The target is a low molecular weight protein arginine phosphatase from an unclassified member of the Bacillota; the sequence shown may be one domain of it.

Target sequence: MKKIIFVCTGNTCRSPMAEKLGEKIAGEKGYEAFFLSRGISVFMAEPAHQNAIKALELYDLNLKEHIAKSFDIIDAQGKVVILTMTLKHKTHLLQQFPSLKGSVFGIKEYVGEYGDIVDPYGMQLDEYYACAEQLCSIIHKIIDKLKEDSK

The site is mostly loops, which carry the target's Thr9, Thr12, Ser41, Phe43, Met44, Thr86, Asp119 and Tyr121. Helices contribute Arg14, Lys88, His89 and His92. The binder is a 63-residue minibinder that faces this site with two helices and their connecting loop.

Starting binder: MLERLRAIFDELSGLHRQAWIAFENVDDPDSEENRFYNQLADELAPLMEIVRREIERAEAALQ

Predicted complex (target, then binder):
């Protein structure tokens, strides 16, 4: 079973939302995978940001149990696809873990699009809603691609 | 001591997050600005780790 790992900086905003949306959308599409999220720079076990929790309530998803966790090479054991919120996250991971070349993609890059998922941190709730909507749209495309590639 | 350590960590964490946000927003990866914010984030990380370890030690002593 493939492991899908979403990565952002702190693992409190973008990547936790992506993880839960990925689980939901994959389940709806009949695609089996393990979904995880990690941060590049996580120094303490922290919950998801309150605005991320609120944004996912619109999707009937619960982030209240999420605890931020740093990415470690052990997370990449087995069949893995690592999807970073930005291309700079991708570059940073590959500099730190060169052996992951070929397993790490920008989340938009993975579906043939340009741009990044902008960090909503420090912004108002509306920006978190917009981020969740953007992630939802991209993740539908990601799951479709994963299903196609699994043939 | 623990209260002060947490306050210092919060300040460092805010700076580190801002450095990453700035780094993410620089368009040209070969620019001096891109190199500066990348380095700033990388230099703040070990300072945060030093303070984090001291907080963890202090919290363990209270149990």
């Amino acid at each position: 079973m493939k492991k899908i790992i979403f990565v952002c900086t702190g693992n409190t905003c973008r990547s936790p939302m992506a993880e839960k949306l990925g689980e939901k959308i994959a389940g709806e599409k009949g695609y089996e995978a393990f979904f995880l999220s990690r941060g590049i720079s996580v120094f303490m076990a922290e919950p998801a940001h309150q605005n991320a929790i609120k944004a996912l309530e619109l999707y009937d998803l619960n982030l209240k149990e999420h605890i931020a966790k740093s990415f470690d090479i052990i997370d990449a054991q087995g069949k893995v696809v690592i999807l970073t919120m930005t291309l700079k996250h991708k570059t940073h991971l590959l500099q730190q873990f060169p052996s992951l070349k070929g397993s790490v993609f920008g989340i938009k890059e993975y579906v043939g699009e340009y741009g990044d998922i902008v960090d909503p941190y420090g912004m108002q709730l509306d920006e978190y809603y917009a981020c969740a909507e953007q992630l939802c749209s991209i993740i539908h495309k990601i799951i479709d691609k994963l299903k196609e590639d699994s043939k | 001591m623990l209260e002060r350590l947490r306050a210092i960590f919060d300040e460092l964490s805010g700076l580190h997050r801002q450095a990453w946000i700035a780094f993410e927003n620089v368009d040209d990866p070969d620019s001096e600005e891109n190199r500066f914010y990348n380095q700033l984030a990388d230099e703040l990380a070990p300072l945060m780790e030093i303070v984090r370890r001291e907080i963890e030690r202090a919290e363990a002593a209270l149990q």

All complexes described here are computer models, and every outcome is a prediction drawn from them rather than a measurement. Each trial mutates the best binder so far, called the template, and is compared with it.

## Trial 1

W20Y+F23E+R52I changes three contact residues. In the binder's first helix, Trp20 lies against the target's Thr9, His89 and His92, while Phe23 rests on Lys88 and hydrogen-bonds to it through the backbone. In the second helix, Arg52 touches the target's Phe43 and Met44.

Predicted binding is far weaker, with no reliable placement of the binder. Shrinking one aromatic side chain and removing another may cost too much packing.

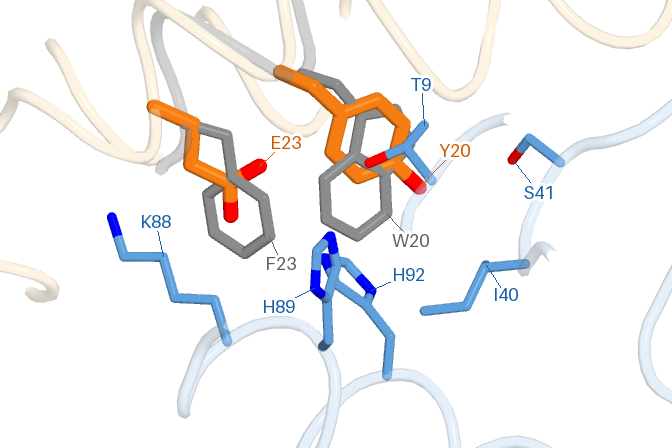
W20Y and F23E near the target's Thr9, Lys88, His89 and His92, with old side chains gray, new ones orange and target residues blue. Each close-up shows one of several predicted models, with close polar atoms joined by dashes; only those that persist from model to model count as bonds in the text.

## Trial 2

In E24Y+D27S, the binder's Glu24, on the first helix, starts out hydrogen-bonded to the target's Thr9 and His89, salt-bridged to Arg14 and packed against Thr86. Loop residue Asp27 has no lasting contact.

Predicted affinity falls sharply, and the docking is uncertain. The likelier cause is Tyr24, which is bulkier than glutamate and cannot form the salt bridge.

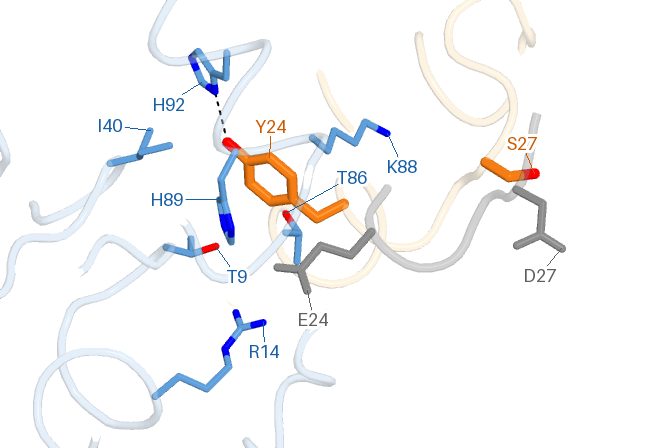
E24Y and D27S with the target's Thr9, Arg14, Thr86 and His89.

## Trial 3

F23Q+E24D replaces the binder ring lying on the target's Lys88 and shortens the acid paired with Arg14.

The pair comes out far behind in the prediction, without a dependable binding mode. Aspartate keeps the charge but may not reach all of glutamate's partners; losing the ring could also contribute.

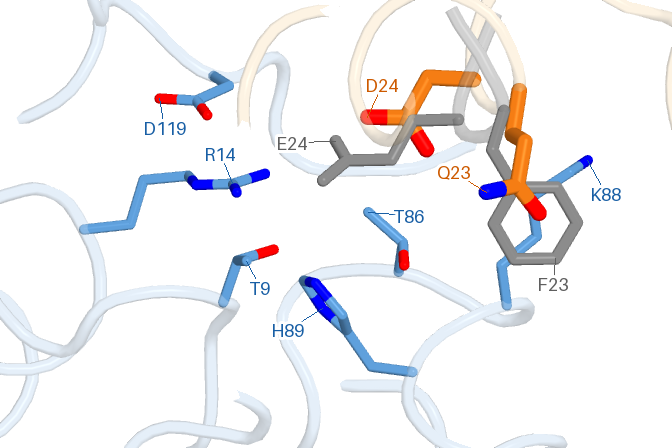
E24D and F23Q beside the target's Thr9, Arg14, Lys88 and His89.

## Trial 4

R53D reverses a charge on the binder's second helix, where Arg53 makes no steady contact with the target.

The mutation is predicted to boost binding and joins the template. Asp53 makes no steady contact either, but neighboring Arg52 trades its packing on the target's Phe43 for a hydrogen bond to that residue's backbone. Any benefit is presumably indirect.

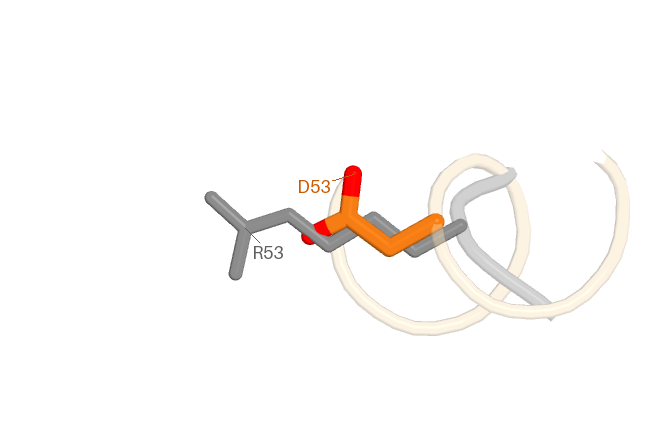
R53D, with no target residue near enough to be drawn.

## Trial 5

R17V+V26E+A45S spans both helices and the loop. The binder's Arg17 forms a salt bridge with the target's Asp119 and leans on Tyr121, though it also sits near the like-charged Arg14. Val26 hydrogen-bonds through its backbone to the target's Lys88, and Ala45 touches Phe43.

The set is predicted to be strongly deleterious, and no convincing complex emerges. Valine has neither arginine's reach nor its charge, which plausibly explains part of the loss.

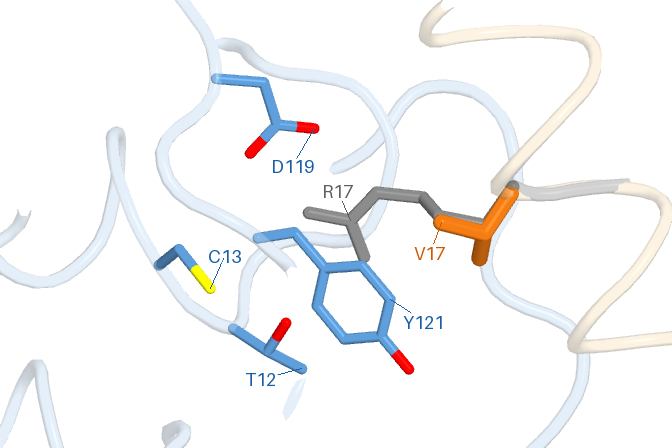
R17V near the target's Thr12, Cys13, Asp119 and Tyr121.

## Trial 6

R17Y+E24D alters the binder residues that form salt bridges with the target's Asp119 and Arg14, respectively.

Predicted binding is much weaker, and the binder's position is unresolved. Tyrosine removes one charge pair and the shorter acid may strain the other.

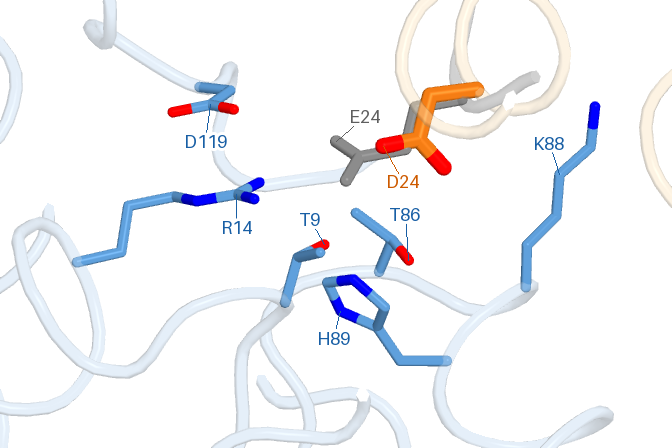
E24D among the target's Thr9, Arg14, His89 and Asp119.

## Trial 7

F9M+H16M+A45R surrounds the target's Phe43. The binder's Phe9 packs against Phe43 and Met44, His16 grazes Thr9, Ser41 and Phe43, and Ala45 touches Phe43.

The combination is predicted to be about neutral, so the template stays. Met9 keeps both contacts and Met16 rests on the target's Ser41. Arg45 still touches Phe43 and adds hydrogen bonds to Ser41 and the Ile40 backbone, while the binder's Trp20 gains contact with Lys88. However, the binder's Arg52 returns to packing on Phe43, losing its hydrogen bond and its Met44 contact. Gains and losses may cancel.

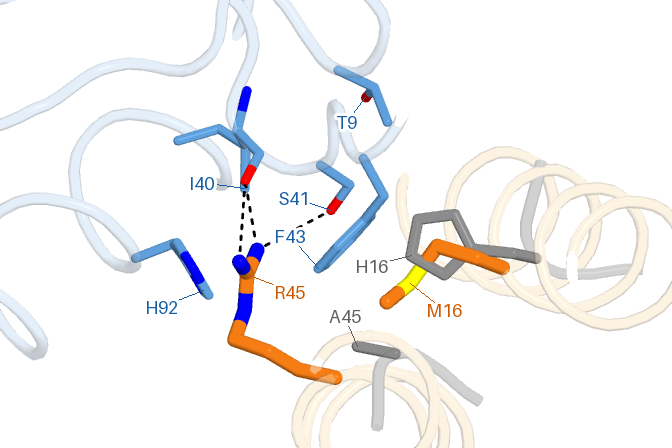
A45R and H16M around the target's Ile40, Ser41 and Phe43.

## Trial 8

D42F+A45H+R52Y puts three rings on the binder's second helix. Asp42 only brushes the target's His92, Ala45 touches Phe43, and Arg52 bonds to the Phe43 backbone while lying on Met44.

This is predicted to diminish binding greatly, leaving no trustworthy arrangement. Rigid rings may crowd a surface that accepted flexible arginine at position 45, and the Arg52 hydrogen bond is probably lost.

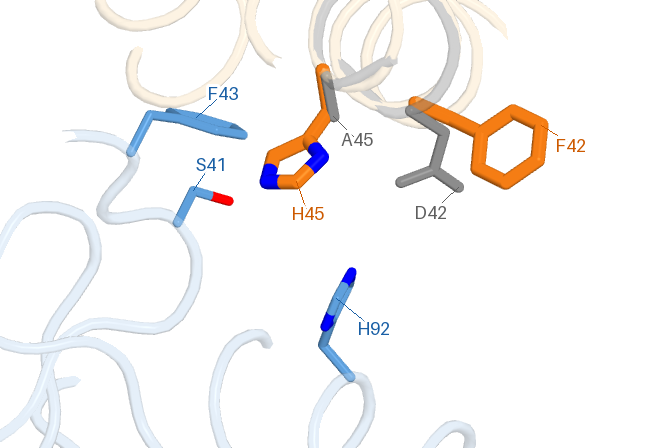
A45H and D42F, overlaid on the earlier design's pose, near the target's Ser41, Phe43 and His92.

## Trial 9

R17F+D42T+E49K replaces the binder's Arg17, which contacts the target's Asp119 and Tyr121; Asp42, at the fringe of His92; and Glu49, which lies against Phe43.

Predicted affinity drops steeply, with no settled pose. Phenylalanine could pack on tyrosine but cannot pair with aspartate, again suggesting that position 17 needs its charge.

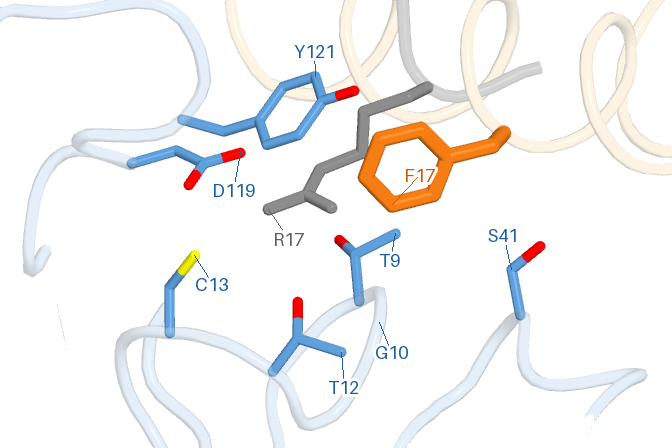
R17F with the target's Thr9, Thr12, Asp119 and Tyr121.

## Trial 10

In P29D+N38D+E49N, the binder's loop residue Pro29 has no steady partner. On the second helix, Asn38 barely reaches the target's His92 and Glu49 touches Phe43.

The variant comes out ahead in the prediction and becomes the template. Asp29 forms a salt bridge with the target's Lys88, Asp38 hydrogen-bonds to His92, and Asn49 stays against Phe43. The binder's His16 and Phe23 also settle onto Phe43 and His92, respectively. Acids probably suit this lysine and histidine patch, though no single mutation can be credited.

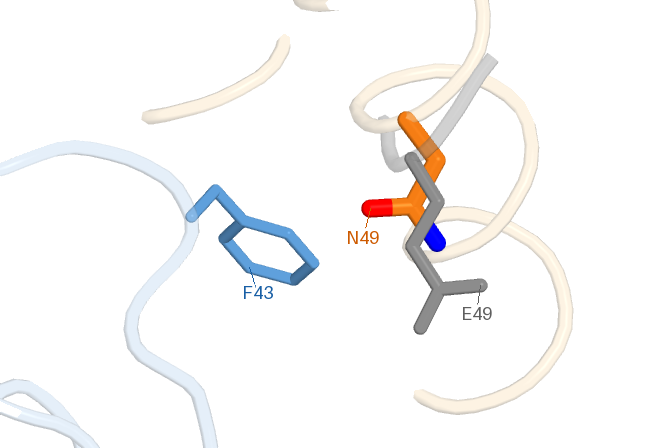
E49N beside the target's Phe43.

## Trial 11

E24L+N34T+R52F changes three hydrogen-bonding binder residues. Glu24 bonds to the target's Thr9 and His89 and pairs with Arg14, Asn34 bonds to Lys88, and Arg52 bonds to the Phe43 backbone.

Predicted binding is far weaker, and the model cannot place the binder with confidence. Leucine and phenylalanine side chains cannot make these bonds, and threonine may be too short to replace asparagine.

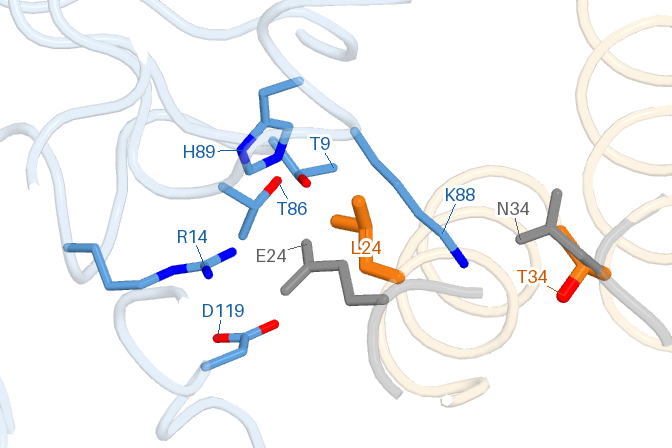
E24L and N34T near the target's Arg14, Lys88 and His89.

## Trial 12

G14H+Q18M sits on the binder's first helix, where Gly14 scarcely meets the target's Tyr121 and Gln18 has no regular contact.

The pair is predicted to be beneficial and is carried forward. His14 hydrogen-bonds to Tyr121, while Met18 has no steady partner. The new bond is a plausible reason, although both residues also tend to suit a helix at least as well as those they replace.

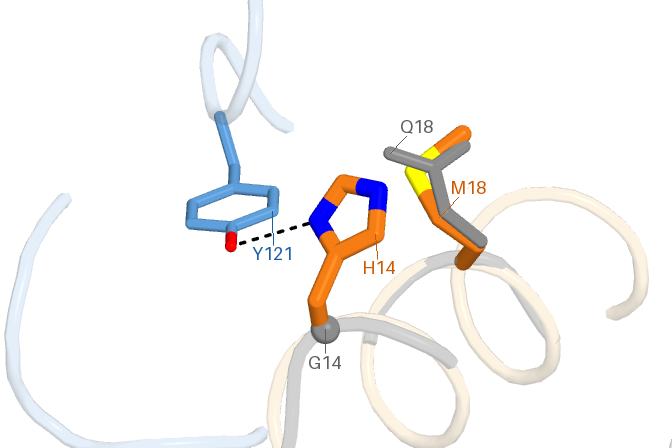
G14H and Q18M next to the target's Tyr121.

## Trial 13

I21M+R52I changes the binder's Ile21, packed against the target's Asp119 and Tyr121, and Arg52, which contacts the Phe43 backbone and Met44.

Predicted affinity falls, and the template is kept. Met21 retains both partners. Ile52 touches Met44 but loses the hydrogen bond, and the binder's Ile55 leaves Met44, so position 52 is the likelier source of the decline.

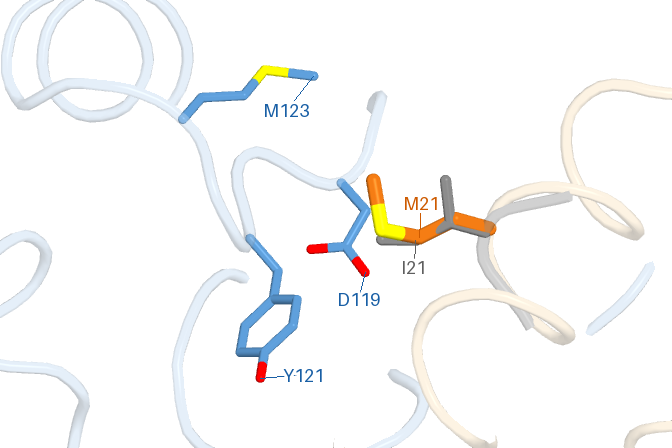
I21M with the target's Asp119, Tyr121 and Met123.

## Trial 14

R17Y+W20Y+A45M involves both binder helices. In this template, Arg17 pairs with the target's Asp119, hydrogen-bonds to Thr12 and touches Thr9 and Tyr121. Trp20 covers Thr9, His89 and His92, and Ala45 meets Phe43.

The variant lands far behind in the prediction, with no credible docking. Losing the salt bridge and part of the aromatic surface together is a likely explanation.

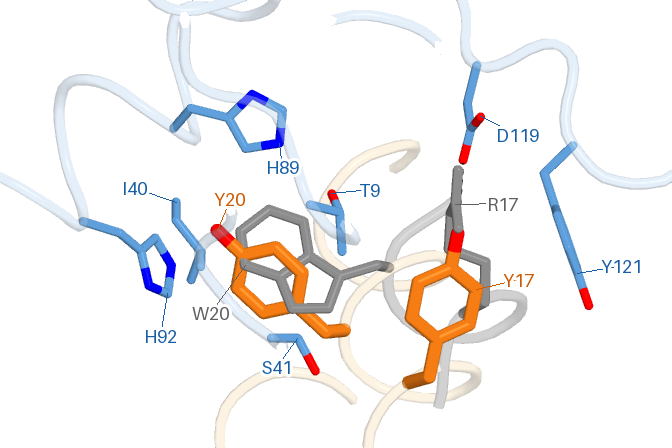
R17Y and W20Y facing the target's Thr9, His89, His92, Asp119 and Tyr121.

## Trial 15

W20K+M48V replaces the binder's Trp20, which spans the target's Thr9, His89 and His92, and Met48, which rests on Phe43.

These mutations are predicted to diminish binding. Val48 still reaches Phe43, but Lys20 keeps only Thr9, and the binder's Phe23 and Asp38 both lose His92. The broad tryptophan ring appears to support contacts beyond its own.

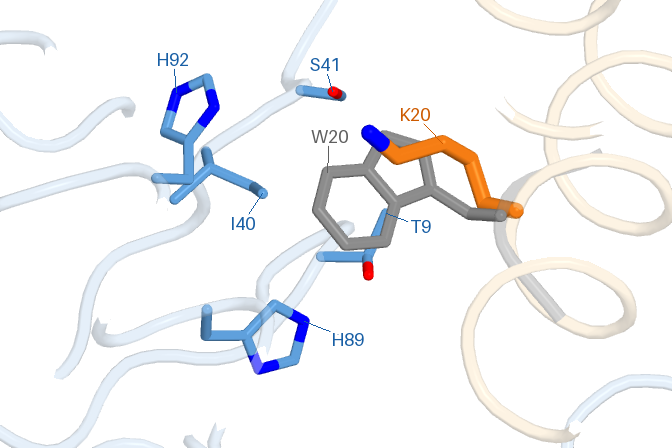
W20K near the target's Thr9, His89 and His92.

## Trial 16

E24S+R52L removes the binder acid that engages the target's Thr9, Arg14, Thr86 and His89, along with the arginine on Phe43 and Met44.

Predicted binding is much weaker. Ser24 only skims the target's Thr86, Lys88 and Asp116, and Leu52 packs on Phe43 without a hydrogen bond. The binder's Phe23 and Asp38 lose His92, and Ile55 loses Met44. Serine seems too short, as well as uncharged, to hold glutamate's network together.

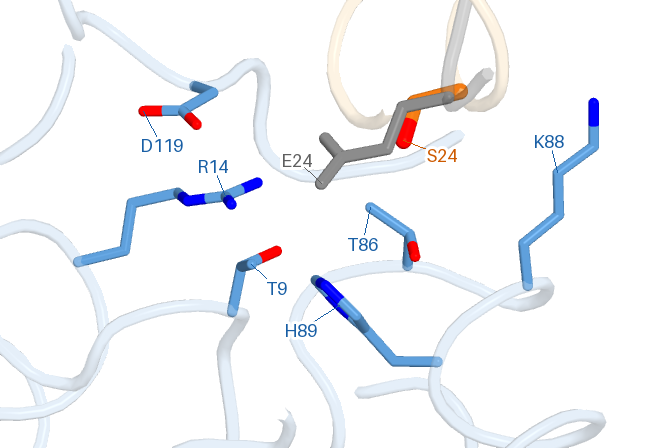
E24S among the target's Thr9, Arg14, Thr86, Lys88 and His89.

## The resulting design

The best design comes from trial 12 and carries G14H+Q18M+P29D+N38D+E49N+R53D. Its predicted binding is far stronger than that of the starting binder, and its interface is modeled with confidence.

Final binder: MLERLRAIFDELSHLHRMAWIAFENVDDDDSEENRFYDQLADELAPLMNIVRDEIERAEAALQ

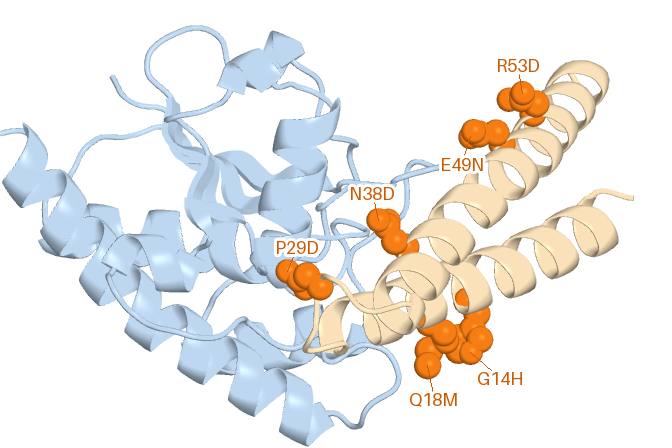
The whole final complex, with the target pale blue, the binder pale orange and side chains that differ from the start as orange spheres.

## What the target wants

The predictions favor a first helix with Arg17 for the target's Asp119, a broad Trp20 ring over Thr9, His89 and His92, and a full-length Glu24 acid for Arg14, Thr9 and His89. Every variant replacing one of these comes out behind, though always with other mutations present.

Around the target's Phe43 and Met44, the models favor nonpolar packing from binder positions 9, 48 and 55, plus an Arg52 able to hydrogen-bond to the backbone. The predicted gains come with changes at the edges: acids at binder positions 29 and 38 for the target's Lys88 and His92, histidine at 14 for Tyr121, and Asp53, which has no steady contact.

The predictions argue against uncharged replacements at binder positions 17, 24 and 52, shortening Glu24, giving up the rings at 20 and 23, and loading the second helix with several new rings at once.